# Designing a minibinder against an anti-anti-sigma factor

The starting design is an 80-residue minibinder that rests its first and third helices against an anti-anti-sigma factor from Pseudonocardiaceae.

Starting design: QKLSPRFIKLLLEAMFDFLEEFEKSRESITEREMEEAFEAFKERYRSEGVSEEELEELKEMFARVVAALNAQRAARAARQ

Target: MTAKFIGRDDGGVRTVTVIGEVDFTNACELELALTGAAARVVVELNRAVYLDSAGLRVLFAHARDGSLELVLRRGGGVEQVVTLSGLTEIAAVRYAG

This is the structural model for those sequences.
Amino acid sequence: MTAKFIGRDDGGVRTVTVIGEVDFTNACELELALTGAAARVVVELNRAVYLDSAGLRVLFAHARDGSLELVLRRGGGVEQVVTLSGLTEIAAVRYAG
Amino acid sequence: QKLSPRFIKLLLEAMFDFLEEFEKSRESITEREMEEAFEAFKERYRSEGVSEEELEELKEMFARVVAALNAQRAARAARQ
Repeated sequence: MTAKFIGRDDGGVRTVTVIGEVDFTNACELELALTGAAARVVVELNRAVYLDSAGLRVLFAHARDGSLELVLRRGGGVEQVVTLSGLTEIAAVRYAG
Repeated sequence: QKLSPRFIKLLLEAMFDFLEEFEKSRESITEREMEEAFEAFKERYRSEGVSEEELEELKEMFARVVAALNAQRAARAARQ
């Protein structure tokens, strides 16, 4: 199974919706969806079901450099790995449900 | 609880240095492999002035990340 990355720009905010499984075969697509983004980026992970270290690496890079917000679903497919990775300590987090 | 930039850098480097090979193989990361990787990480960063307390905190976080990644890999395999 692959992932879909749906991007939009609205009001100076780039929002990228991630659906499915992010791994090394498609993490570059996530990176491209975030490239050239405004100073504010929202990554919606509430429909993601798999996120390995390649995907985490991309998100860490953006959180390090600026304003990153993550949208998670409690009990969702990637909530645990995102939380345990420390991303939630360096990015804003919102829960959708 | 906000992670320091130094701690973030160390965590990223540990993730890159250790986990890159597993991203391509889909194999689970064994406890032995995790311990070996972390011992190499400790030796490198002890000489750069990282305290033993910081190293232990990184080990705990790294172990939890590895466990979460292994759980994801197992669930993915079961769906396929």

Binder helix 1 lies along target Ser53, Arg57, Phe60 and Ile90. Helix 3 crosses target Val81, Leu84 and Ser85 and reaches the loops bearing Tyr50, Glu21 and Asp23.

All structures and effects on binding here come from computation, not experiment. Each mutant is made from the best design so far, called the parent, and compared with it. Changes always refer to binder residues.

## 1. Gln72Trp

What happens when tryptophan replaces this helix 3 glutamine?

Prediction: The mutant is far less likely to bind, by the model. Gln72 lies against target Tyr50 and Val81 and hydrogen-bonds to the Leu51 backbone. With tryptophan, the complex cannot be modelled reliably, so it is only an inference that the ring is too bulky here. Glutamine stays.

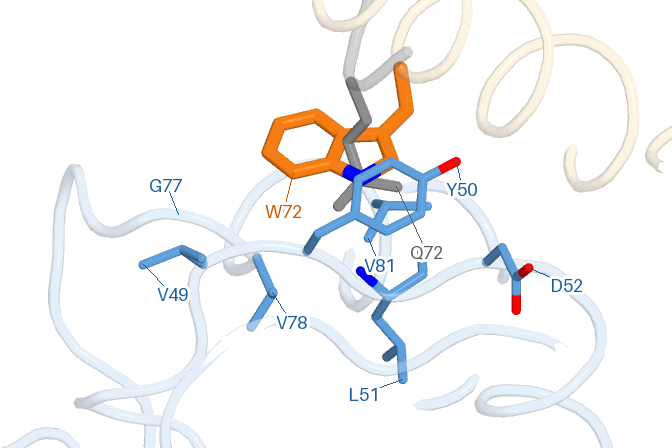
Gln72Trp near target Tyr50, Leu51 and Val81, with the old side chain gray, the new one orange and target residues blue. In every panel, a dashed line is a polar contact in that particular model; the text counts only contacts that most of the models share.

## 2. Gln72Tyr

How does tyrosine fare at the same position?

Prediction: The change is predicted to destabilize the complex and is dropped. Tyr72 hydrogen-bonds to the target backbone at Val49, Leu51 and Gly77 and still meets Tyr50 and Val81. Accommodating an aromatic ring may cost more than the added bonds repay.

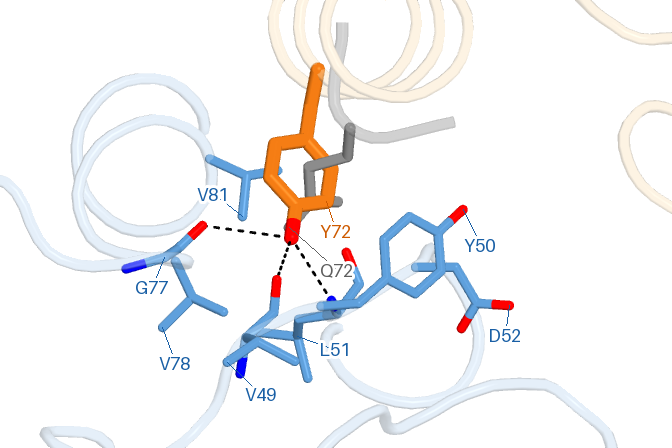
Gln72Tyr among target Val49, Tyr50, Leu51, Gly77 and Val81.

## 3. Met15Leu

What does a branched leucine do in place of this helix 1 methionine?

Prediction: Modelled binding is about the same, and the parent stands. Met15 only grazes target Phe60, and leucine makes no lasting contact, so there seems little to lose.

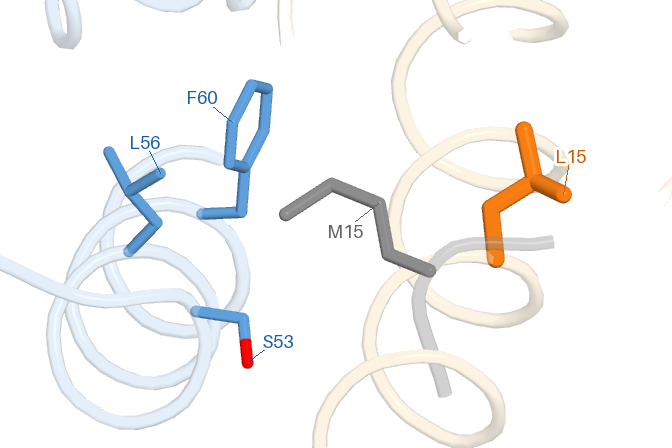
Met15Leu with target Ser53, Leu56 and Phe60.

## 4. Leu19Arg

What if this helix 1 leucine becomes a positively charged arginine?

Prediction: By the model, the mutant is less likely to bind, so leucine stays. Leu19 brushes target Ser53, whereas arginine presses against it, and binder Val65 gains contact with target Leu84. These gains do not explain the result; the charge may be poorly tolerated here.

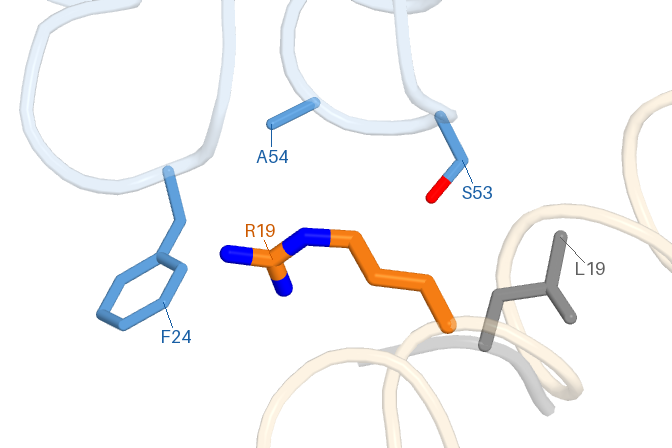
Leu19Arg beside target Phe24, Ser53 and Ala54.

## 5. Met15Phe

Does an aromatic ring at position 15 of helix 1 make a difference?

Prediction: The complex is predicted to be about as stable as before. Like leucine, phenylalanine gives up the faint touch on target Phe60 and finds no steady partner. Methionine remains.

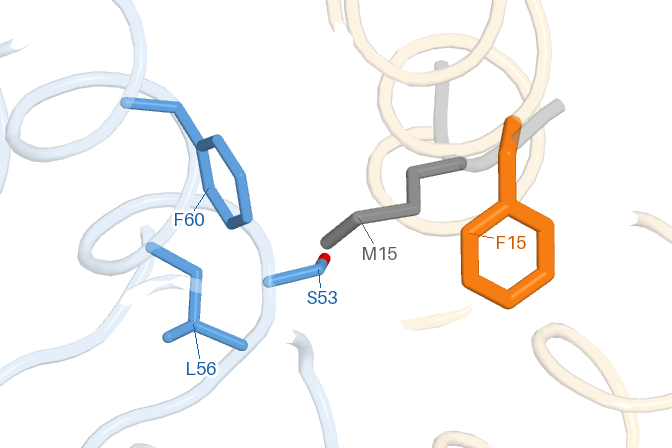
Met15Phe with target Ser53, Leu56 and Phe60.

## 6. Arg79Pro

What follows from putting proline at the end of helix 3?

Prediction: The modelled likelihood of binding hardly moves, and the parent is kept. The salt bridge from Arg79 to target Glu21 disappears with nothing in its place. An ion pair so near the chain's end may be worth little, and proline has little helix left to disrupt.

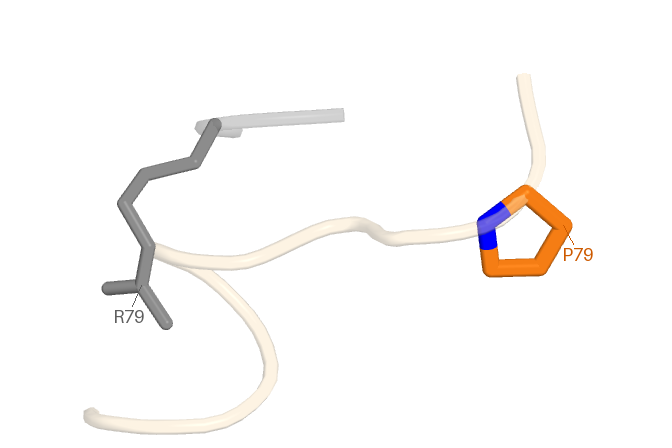
Arg79Pro, with the old binder overlaid on the new pose and no target residue near enough to draw.

## 7. Val65Asp

How does an acidic side chain do in place of this helix 3 valine?

Prediction: Aspartate is predicted to destabilize the complex and is not kept. Both residues touch target Ser85, but its neighbours Val81 and Leu84 are hydrophobic. A carboxylate probably pays for shedding water in such surroundings.

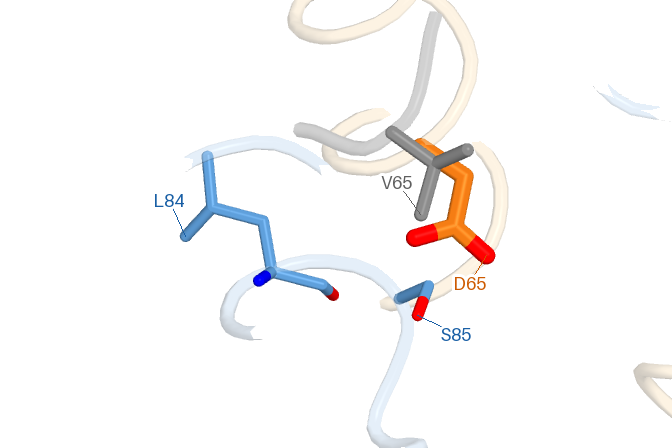
Val65Asp next to target Leu84 and Ser85.

## 8. Lys2Arg

What if arginine replaces lysine in the binder's opening loop?

Prediction: The mutant is about as likely to bind as the parent, by the model. Arginine settles against target Glu89, which lysine only skims, but closer contact from a probably mobile tail seems to add little. Lysine stays.

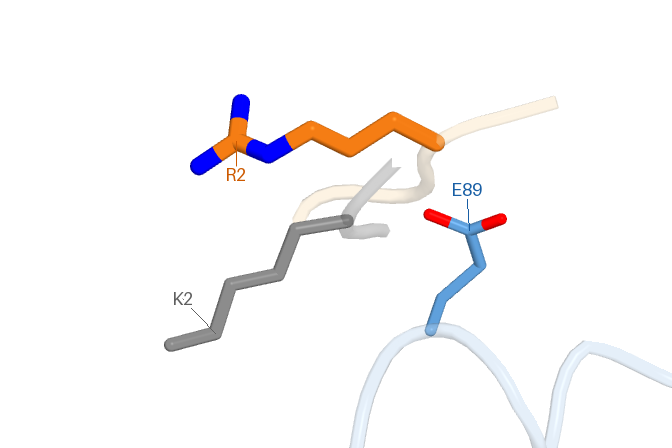
Lys2Arg near target Glu89, with the old binder overlaid on the new pose.

## 9. Arg76Asn

What does a shorter, neutral asparagine do at this helix 3 site?

Prediction: Computed stability is essentially unchanged, and the parent stands. Asparagine keeps contact with target Tyr50 but loses arginine's salt bridges to Glu21 and Asp23. Binder Arg26 now pairs with target Glu21 and leans on Tyr50, which may compensate.

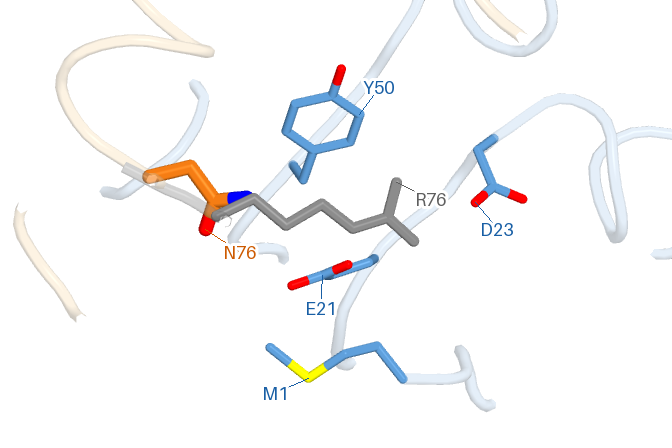
Arg76Asn with target Glu21, Asp23 and Tyr50.

## 10. Val65Phe

How does an aromatic side chain do in place of this helix 3 valine?

Prediction: Phenylalanine is predicted to stabilize the complex, and this mutant becomes the parent. Where valine meets only target Ser85, the ring also reaches Leu56, Val81 and Leu84. It probably fills a hydrophobic hollow, which would also explain aspartate's poor showing.

Elsewhere, binder Leu12 gains contact with target Ser85, binder Ala68 meets target Gln80, and binder Phe16 forms a backbone hydrogen bond with target Arg57. Binder Leu69 leaves target Asp52.

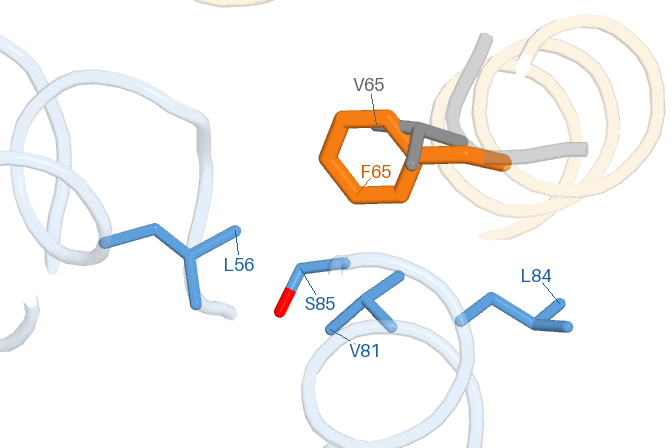
Val65Phe among target Leu56, Val81, Leu84 and Ser85.

## 11. Arg64Trp

What happens when the neighbouring helix 3 arginine becomes tryptophan?

Prediction: The model finds binding about equally likely, so arginine stays. Either side chain lies against target Leu84, suggesting that the charge is dispensable. Binder Gln72 loses its contact with target Val81.

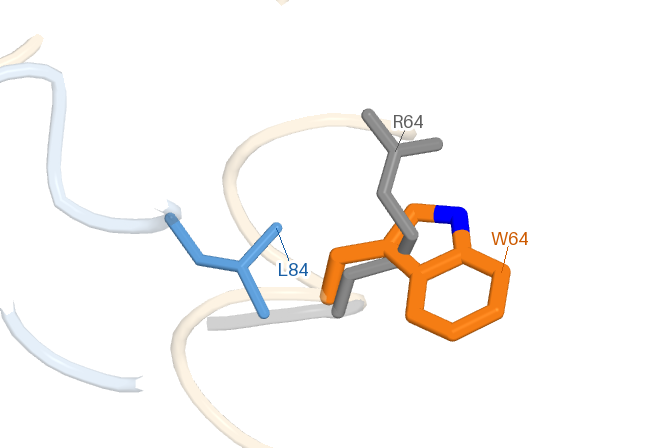
Arg64Trp beside target Leu84.

## 12. Leu12Ala

What comes of trimming this helix 1 leucine to alanine?

Prediction: Predicted stability holds roughly level, and the parent is retained. Alanine still touches target Phe60 but no longer reaches Ser85, so leucine's full bulk appears unnecessary.

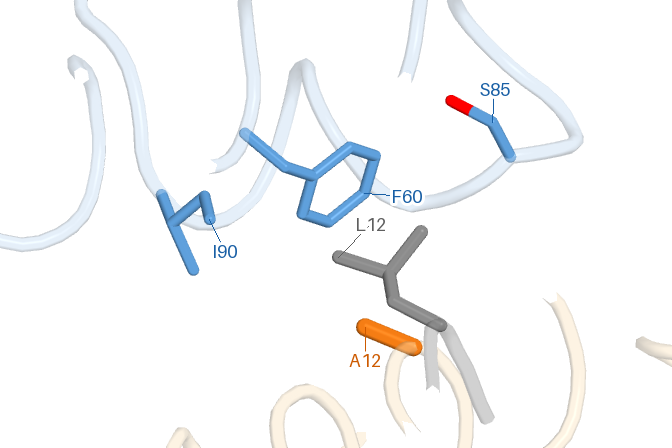
Leu12Ala with target Phe60, Ser85 and Ile90.

## 13. Phe16Leu

How does leucine compare with phenylalanine at this helix 1 site?

Prediction: The two are similarly likely to bind, by the model, and Phe16 remains. Leucine preserves the contacts with target Ser53, Leu56, Arg57 and Phe60, including the backbone hydrogen bond to Arg57, so aromaticity seems optional. Binder Leu12 picks up target Leu87, while binder Leu19 loses target Ser53.

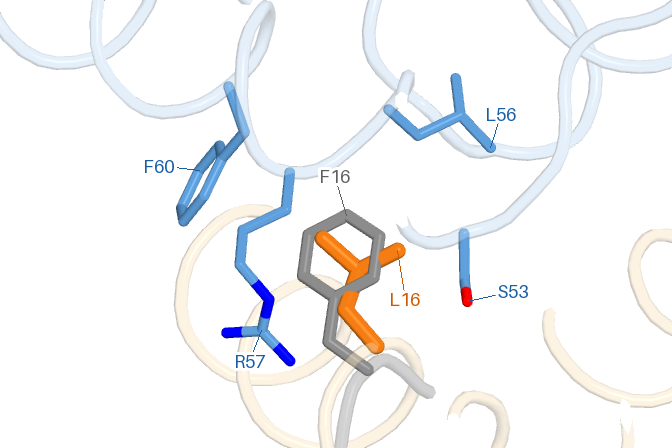
Phe16Leu against target Ser53, Leu56, Arg57 and Phe60.

## 14. Leu12Gln

What if position 12 of helix 1 takes a polar glutamine?

Prediction: No clear shift in stability is predicted, and leucine stays. Glutamine keeps target Phe60, loses Ser85 and hydrogen-bonds to target Arg64, while binder Met15 settles against target Phe60. As with alanine, the position looks tolerant.

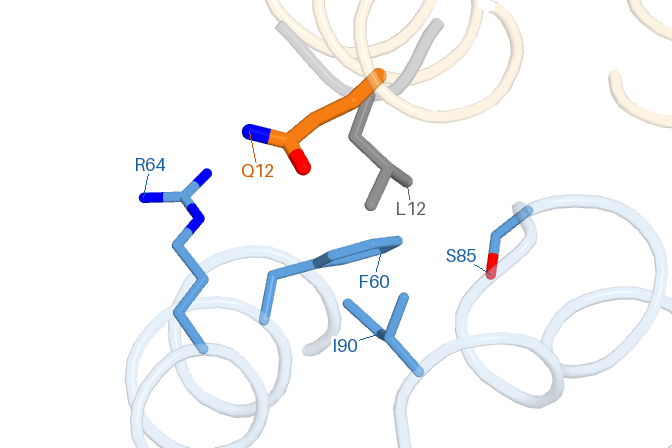
Leu12Gln with target Phe60, Arg64, Ser85 and Ile90.

## 15. Lys2His

How does histidine fare in the opening loop?

Prediction: Modelled binding stays much the same, and the change is set aside. Histidine loses lysine's glancing contact with target Glu89. Together with Lys2Arg, this suggests that the contact matters little.

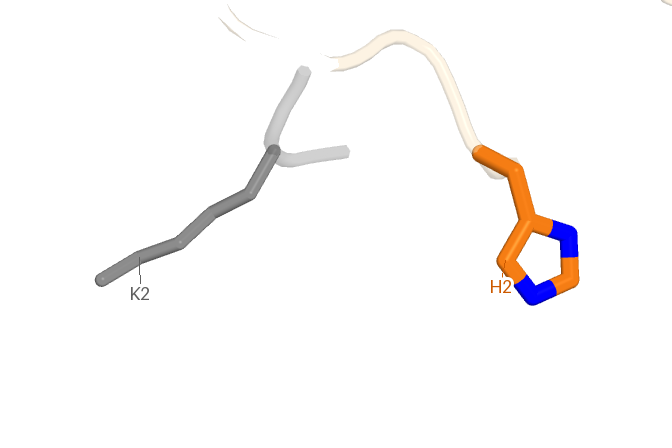
Lys2His, with the old binder overlaid on the new pose and no target residue within drawing range.

## 16. Gln1Ser

What does serine do as the first residue of that loop?

Prediction: This mutant is more likely to bind, by the model, and becomes the parent, with Phe65 retained. Neither glutamine nor serine holds on to the target, so the effect appears indirect.

Binder Glu23 loses its close approach to the like-charged target Asp52, touches Ala54 and forms a salt bridge with Arg57. Trading repulsion for attraction could help, though the contacts do not show how serine would cause it. Binder Leu69 also regains target Asp52, while binder Leu12 loses target Ser85 and binder Phe16 loses its backbone bond to target Arg57.

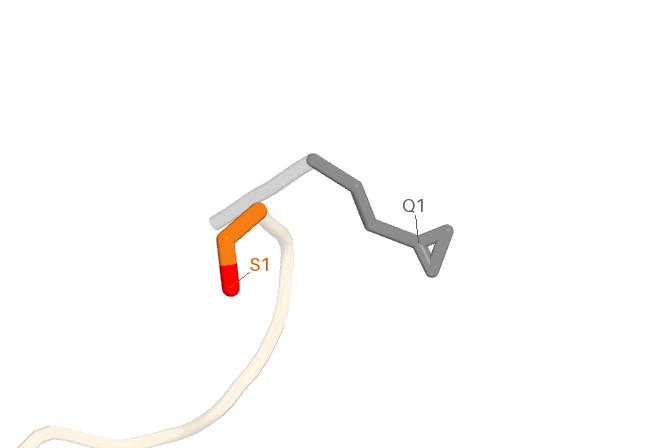
Gln1Ser, with no target residue close enough to show.

## 17. Arg64Leu

What happens with leucine at position 64 of helix 3?

Prediction: Leucine is predicted to destabilize the complex, so arginine stays. Contact with target Leu84 persists, but binder Phe65 and Leu69 lose target Val81. Meanwhile binder Ala68 and Gln72 gain target Gln80 and Val81, respectively, and binder Glu23 trades target Ala54 for a hydrogen bond to Ser53. Since tryptophan is tolerated in an earlier parent, disturbed packing is a likelier cause than lost charge.

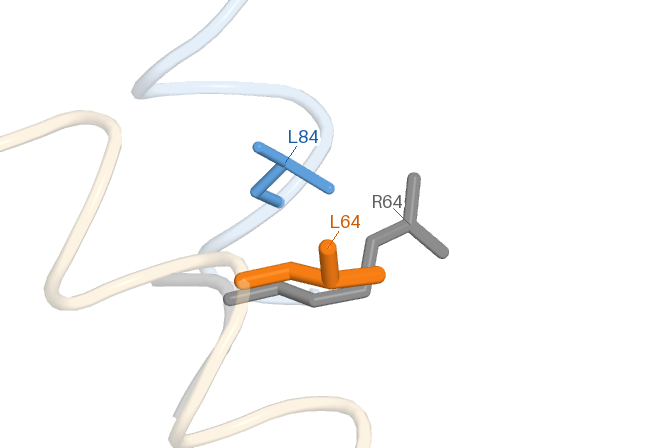
Arg64Leu beside target Leu84.

## 18. Leu11Gln

What if this helix 1 leucine becomes glutamine?

Prediction: The change is predicted to stabilize the complex and is carried forward. Neither residue makes lasting contact with the target, but neighbouring binder Leu12 regains target Ser85. That alone is a weak explanation, since Leu12Ala and Leu12Gln lose the same contact without clear cost. Glutamine may subtly alter how the helix sits.

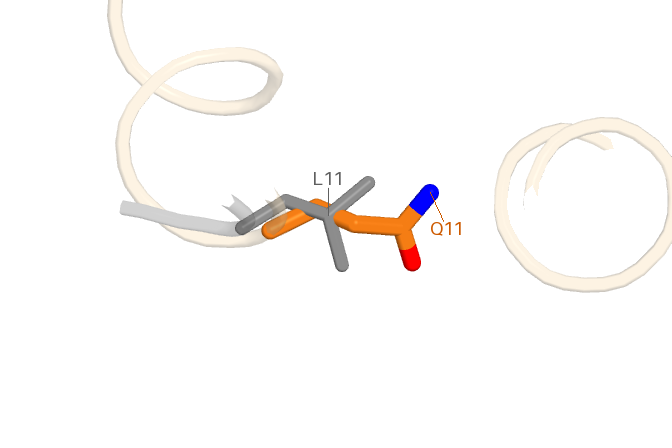
Leu11Gln, with no target residue near enough to appear.

## The resulting design and what the target wants

The best design combines Gln1Ser, Leu11Gln and Val65Phe. By the model, it is far more likely to bind than the starting design, and its interface is predicted with confidence.

Final design: SKLSPRFIKLQLEAMFDFLEEFEKSRESITEREMEEAFEAFKERYRSEGVSEEELEELKEMFARFVAALNAQRAARAARQ

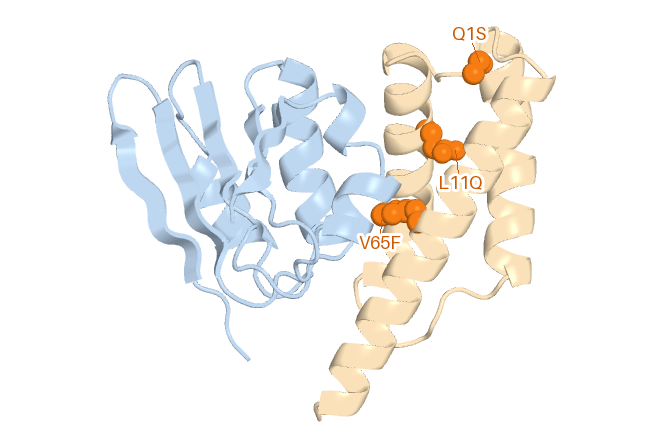
The whole final complex, with the target pale blue, the binder pale orange and the changed side chains Ser1, Gln11 and Phe65 as orange spheres.

On binder helix 3, the predictions favor a large hydrophobic residue at position 65, where phenylalanine covers target Leu56, Val81, Leu84 and Ser85. At binder position 72 they favor a slender, polar glutamine that bonds to the target Leu51 backbone. Position 64 accepts arginine or tryptophan against target Leu84. Binder Arg76 and Arg79 pair with the target's acidic loop, though each can be replaced singly at little predicted cost.

On helix 1, position 16 suits a hydrophobic phenylalanine or leucine against target Leu56 and Phe60, while binder positions 12 and 15 are more forgiving. Binder Glu23 appears best placed near target Arg57 and away from Asp52. The predictions also favor serine at binder position 1 and glutamine at 11, for reasons the contacts leave unclear.

The binder changes to avoid, by the model, are bulky aromatics at 72, aspartate at 65, arginine at 19 and leucine at 64.